Interviewer: The target is DNA-binding protein HU from Pseudomonadota: MNKSELIDQIAKEAGLSKAAAGRSLDAATTAIAKALKKGDPVTLIGFGTFYVGKRAARSGRNPRTGATIKIKAANSPKFRAGKALKDAVN

The binder starts as: SSIRAAISALIRIGADDENDVVFILIAASLAILKALAQGTIEALEREEAEFEAAVRRTFPDPEKAEELIQIAIDNFEDAIREFREELRRRSQ

Designer: All structures and binding changes here come from a model's predictions for each variant, not from measurements.

Interviewer: Is the p.Glu66Phe variant predicted to be better, worse or tied?

Designer: Worse. Glu66, in binder helix 4, only grazes the target's Pro63. With phenylalanine, the model cannot place the binder reliably, and so faint a contact doesn't explain why.

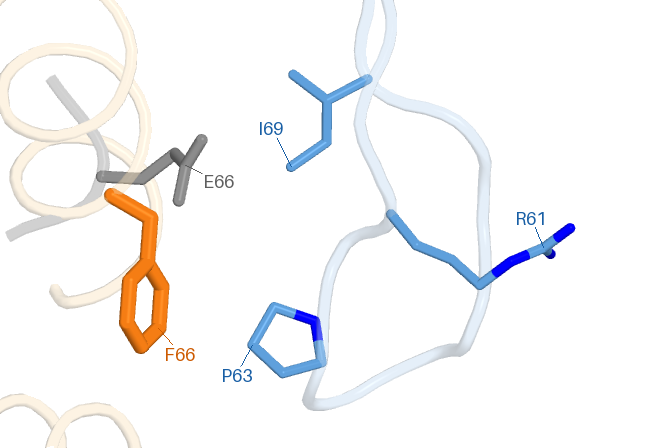
Close-up of p.Glu66Phe by target Arg61, Pro63 and Ile69, with the old side chain gray, the new one orange and target residues blue. Dashes in these pictures mark polar contacts in a single prediction; the text follows the consensus of the predictions, so the two can differ.

Interviewer: Does p.Leu25Glu damage predicted binding?

Designer: It does. Leu25, in binder helix 2, rests against target Phe50, Pro77 and Lys78. Glutamate yields no dependable pose, perhaps because burying a charge on this largely nonpolar patch is costly.

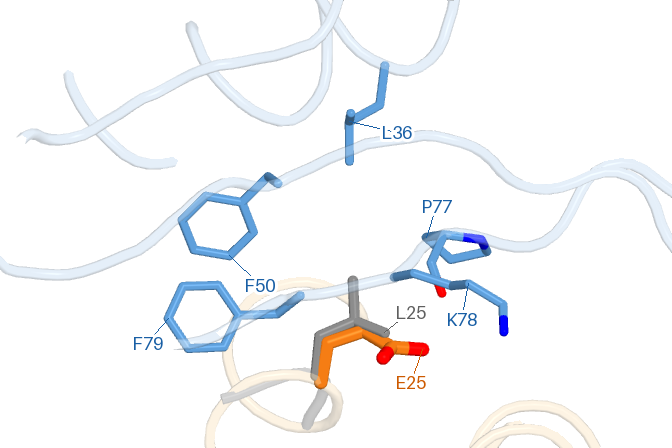
Close-up of p.Leu25Glu with target Phe50, Pro77 and Lys78.

Interviewer: Is the binder expected to bind better with p.Leu25Tyr?

Designer: No, worse, and the pose is again uncertain. Tyrosine is uncharged but bulky, so the two replacements together suggest this spot needs leucine's size as well as its greasiness.

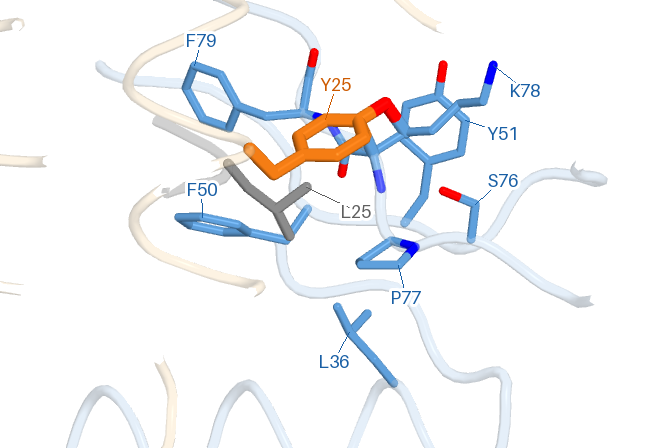
Close-up of p.Leu25Tyr with target Phe50, Pro77 and Phe79.

Interviewer: Which way does modelled binding move with p.Asp16Glu?

Designer: Sharply upward. Asp16, in binder helix 1, hardly reaches target Lys3. Glutamate lies against that lysine and hydrogen-bonds to its backbone, probably thanks to its extra methylene. Elsewhere, binder Asn75 gains a hydrogen bond to target Pro77's backbone, while binder Glu77 loses its salt bridge to target Arg58. This becomes the parent sequence.

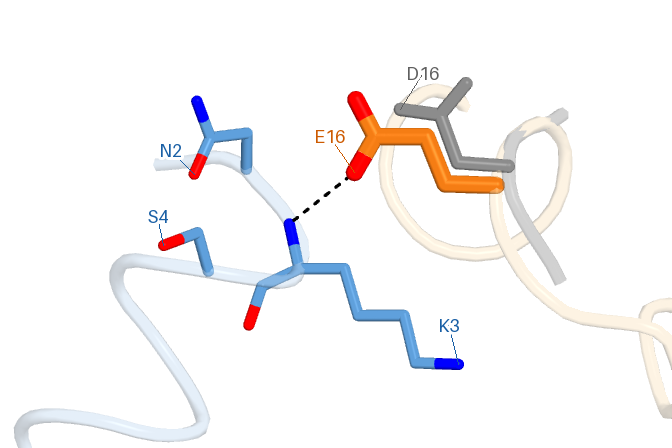
Close-up of p.Asp16Glu with target Asn2, Lys3 and Ser4.

Interviewer: How would you tag the prediction for p.Glu45Arg?

Designer: Better. Neither residue at this position in binder helix 3 keeps contact with the target, so the cause is unclear. A salt bridge from binder Glu82 to target Arg80, also seen in the starting design, returns. Arg45 joins the parent sequence.

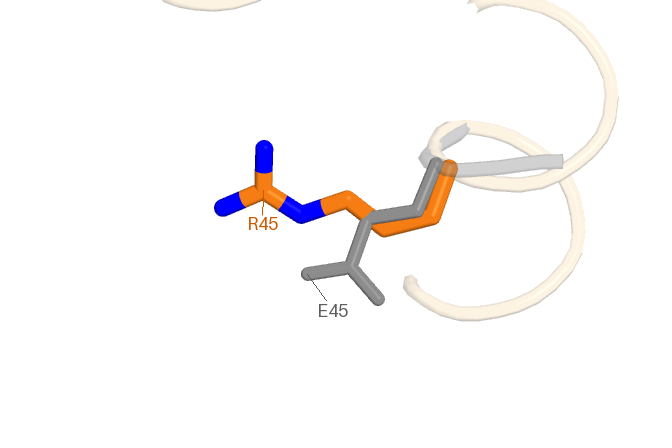
Close-up of p.Glu45Arg, with no target residue near enough to draw.

Interviewer: Does modelled binding suffer with p.Ile26Phe?

Designer: It does, badly. Ile26, in binder helix 2, nestles against target Phe47 and Phe50. Phenylalanine keeps Phe47 but trades Phe50 for Phe79. This aromatic cluster seems to fit a branched aliphatic side chain better than another rigid ring.

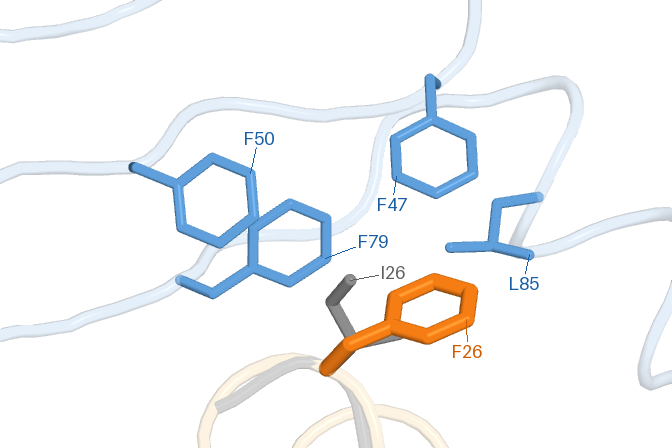
Close-up of p.Ile26Phe with target Phe47, Phe50 and Phe79.

Interviewer: Does p.Arg12Tyr + p.Ile13Asn + p.Ile71Val improve predicted binding?

Designer: No, it is far worse. In binder helix 1, Arg12 brushed target Met1, and Ile13 sat against target Asn2, Lys3 and Leu6; neither replacement holds a contact. Val71, in helix 4, still meets target Pro77. Binder Ile3, Ala9 and Glu16 also lose interactions, despite new contacts forming elsewhere. Losing the hydrophobic Ile13 may loosen helix 1, but no replacement can be blamed individually.

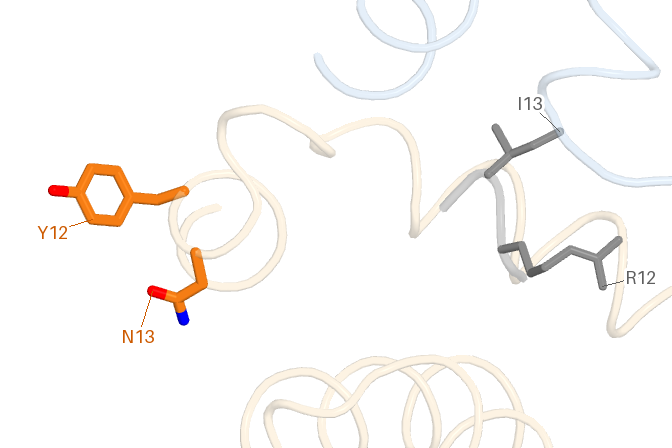
Close-up of p.Arg12Tyr + p.Ile13Asn, with the old binder laid onto the new pose and no target residue near enough to draw.

Interviewer: Where does p.Val22Ile take computed binding?

Designer: Nowhere; it stays about flat. Val22, in binder helix 2, touches target Ile32 and Phe50. Isoleucine keeps both and adds Thr29, so there seems to be room for another carbon but little reward. Valine stays.

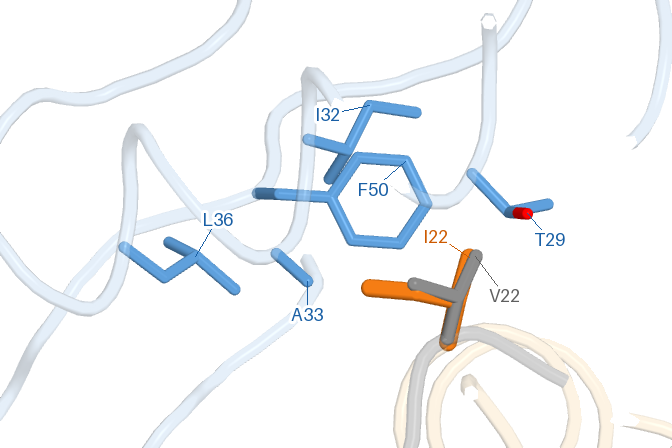
Close-up of p.Val22Ile with target Thr29, Ile32 and Phe50.

Interviewer: Better, worse or a tie for p.Asp74Gly?

Designer: Much worse, the model predicts. Asp74, in binder helix 4, leans on target Arg55 and Ser76 and hydrogen-bonds to the serine. Glycine offers only a backbone hydrogen bond to target Lys78, and binder Asn75 loses its bond to target Phe79's backbone. An acid plausibly suits this basic, polar surface, and glycine may also destabilize the helix.

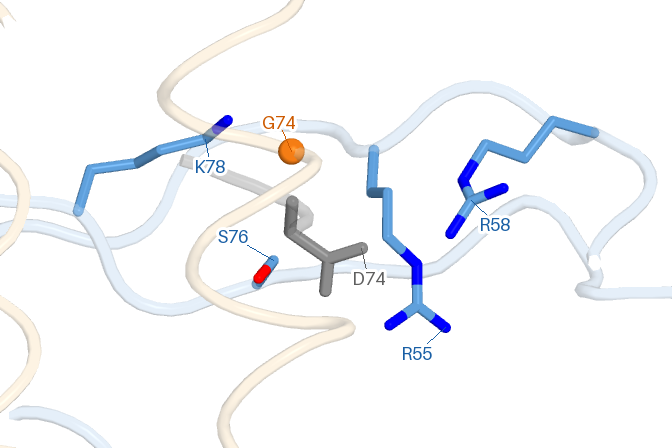
Close-up of p.Asp74Gly with target Arg55, Ser76 and Lys78.

Interviewer: Is p.Arg12Glu expected to harm binding?

Designer: No, it holds steady. The binder's Arg12 only skims target Met1, and glutamate has no lasting contact, which may be why reversing the charge matters little. The parent sequence is unchanged.

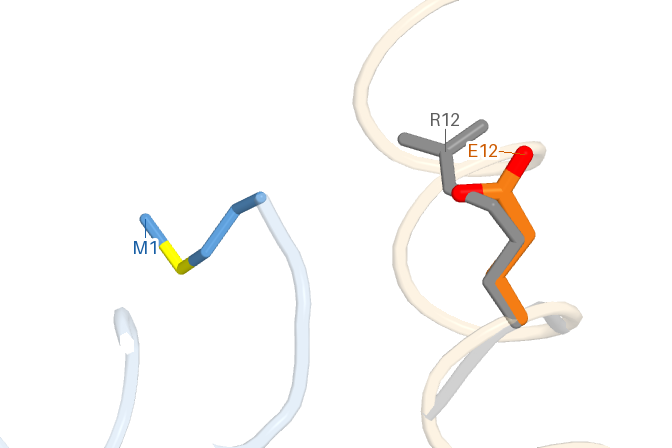
Close-up of p.Arg12Glu with target Met1.

Interviewer: Does the binder bind better with p.Arg12Glu + p.Ser29Gln + p.Ile80Tyr?

Designer: Yes, by prediction. In binder helix 2, Ser29 touched only target Phe79, whereas the longer glutamine also reaches Arg80 and Ala81. Binder Glu12 just grazes target Met1, and position 80, in binder helix 4, has no steady contact before or after. Gln29 is a plausible contributor, but its effect isn't separated from the others. All three enter the parent sequence.

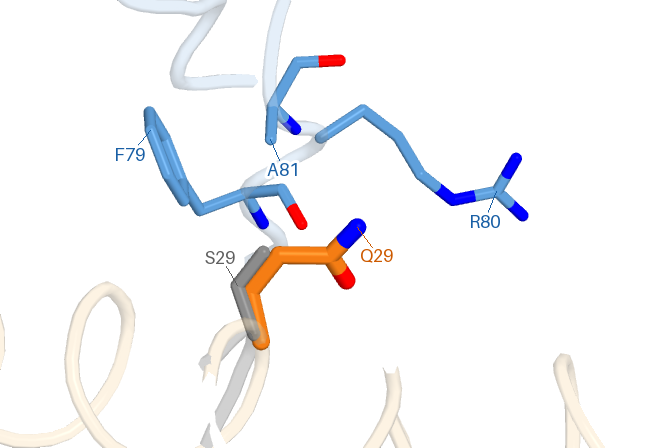
Close-up of p.Ser29Gln with target Phe79, Arg80 and Ala81.

Interviewer: In which direction does p.Glu16Leu shift predicted binding?

Designer: Steeply downward. Leucine cannot make the side-chain hydrogen bond from binder Glu16 to target Lys3's backbone, and it keeps no stable contact. Binder Ile3, Ala9 and Ile13 lose their contacts with target Val89, Met1 and Asn2, respectively. With aspartate also poorer, this position appears to need both reach and a hydrogen-bond acceptor.

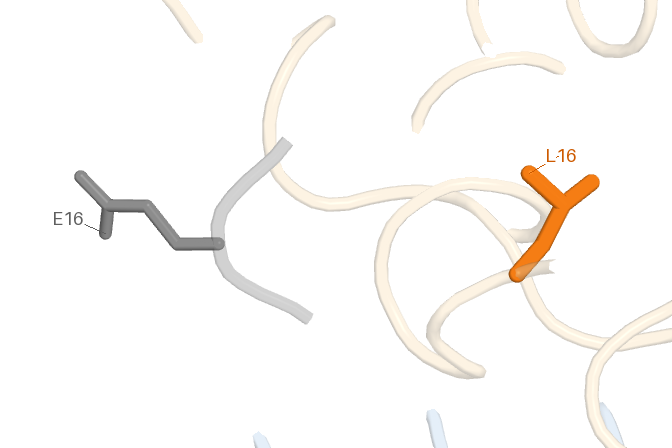
Close-up of p.Glu16Leu, with the old binder laid onto the new pose and no target residue near enough to draw.

Interviewer: What tag does p.Val22Ile earn on this parent sequence?

Designer: A predicted tie. Isoleucine adds target Thr29 and Ala33 to valine's partners, Ile32 and Phe50, while binder Asn19 loses touch with Ala33. More contacts need not mean a better design, and valine remains.

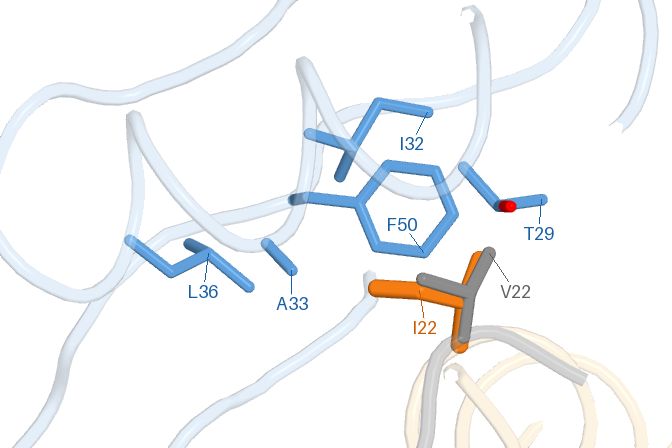
Close-up of p.Val22Ile with target Thr29, Ile32, Ala33 and Phe50.

Interviewer: Does p.Leu30Val weaken computed binding?

Designer: It does, greatly. Leu30, in binder helix 2, presses against target Leu85, while valine meets Val89 instead. Both are hydrophobic, but valine is probably too short to fill the same space, and it is less comfortable in a helix.

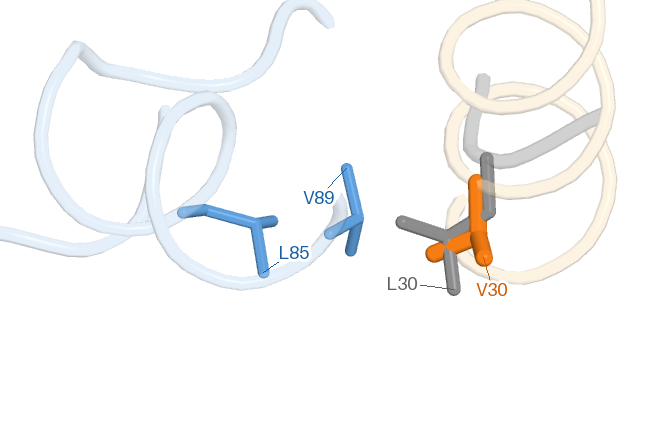
Close-up of p.Leu30Val with target Leu85 and Val89.

Interviewer: Is modelled binding better with p.Glu77Asp?

Designer: No, about the same. Glu77, in binder helix 4, lies against target Arg58. Aspartate forms a salt bridge with it, and binder Asp74 gains a backbone hydrogen bond to target Lys78, yet no benefit shows. Either acid seems acceptable, and glutamate is kept.

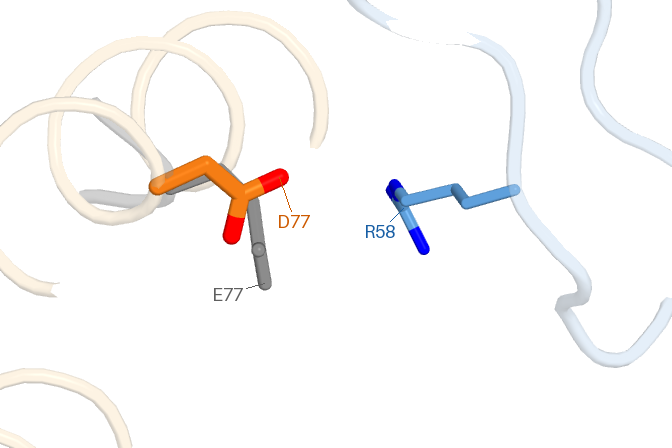
Close-up of p.Glu77Asp with target Arg58.

Interviewer: Which way is binding expected to go with p.Asp17Ser?

Designer: It stays level. Asp17, in a binder loop, forms a salt bridge with target Lys3 but sits near the like charge of target Asp26. Serine removes both the attraction and the repulsion, which may cancel. Binder Asn19 also loses a hydrogen bond to target Thr29, while binder Val22 and Asp74 gain contacts. Aspartate stays.

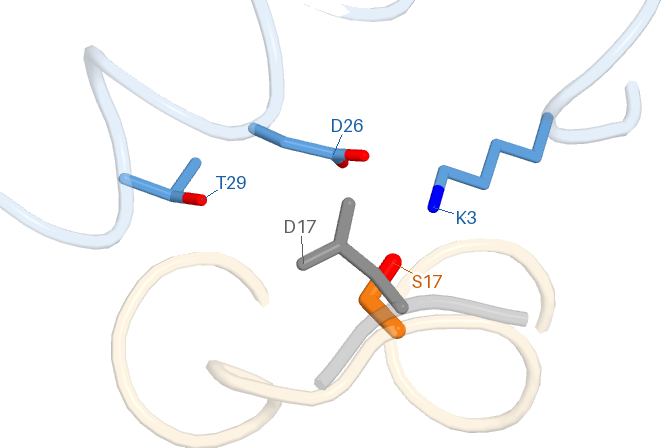
Close-up of p.Asp17Ser with target Lys3, Asp26 and Thr29.

Interviewer: Which design comes out best overall?

Designer: The one carrying p.Arg12Glu + p.Asp16Glu + p.Ser29Gln + p.Glu45Arg + p.Ile80Tyr. It has a confidently modelled interface and is predicted to bind far better than the starting design.

Its sequence is: SSIRAAISALIEIGAEDENDVVFILIAAQLAILKALAQGTIEALRREEAEFEAAVRRTFPDPEKAEELIQIAIDNFEDAYREFREELRRRSQ

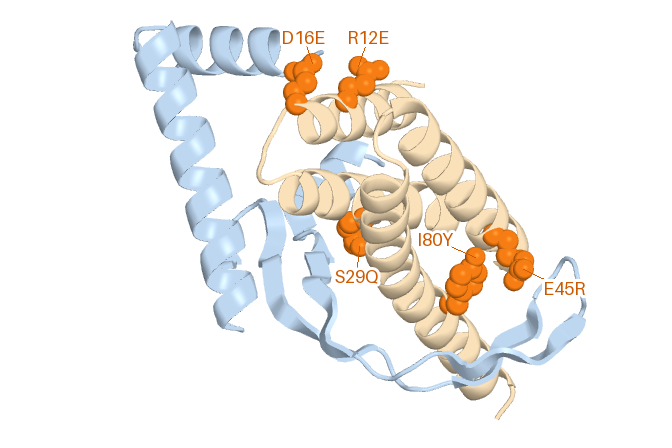
The whole final complex, with the target pale blue, the binder pale orange and side chains that differ from the start as orange spheres.

Interviewer: What does this target want from a binder?

Designer: The predictions favor closely fitted aliphatic side chains along binder helix 2: Leu25 against target Phe50 and Pro77, Ile26 among the target's phenylalanines, and Leu30 on target Leu85. Binder position 22 accepts valine or isoleucine.

Around that core, they favor polar groups that reach their partners: binder Glu16 at target Lys3's backbone, and binder Asp74 beside target Arg55 and Ser76. Binder Ile13 and Gln29 look worth keeping, although the evidence comes only from combined replacements. So does Arg45, for reasons the contacts don't reveal. Binder positions 12, 17 and 77 tolerate some change.

In the binder, the predictions argue against glutamate or tyrosine at 25, phenylalanine at 26 or 66, valine at 30, glycine at 74, and a shorter or nonpolar side chain at 16.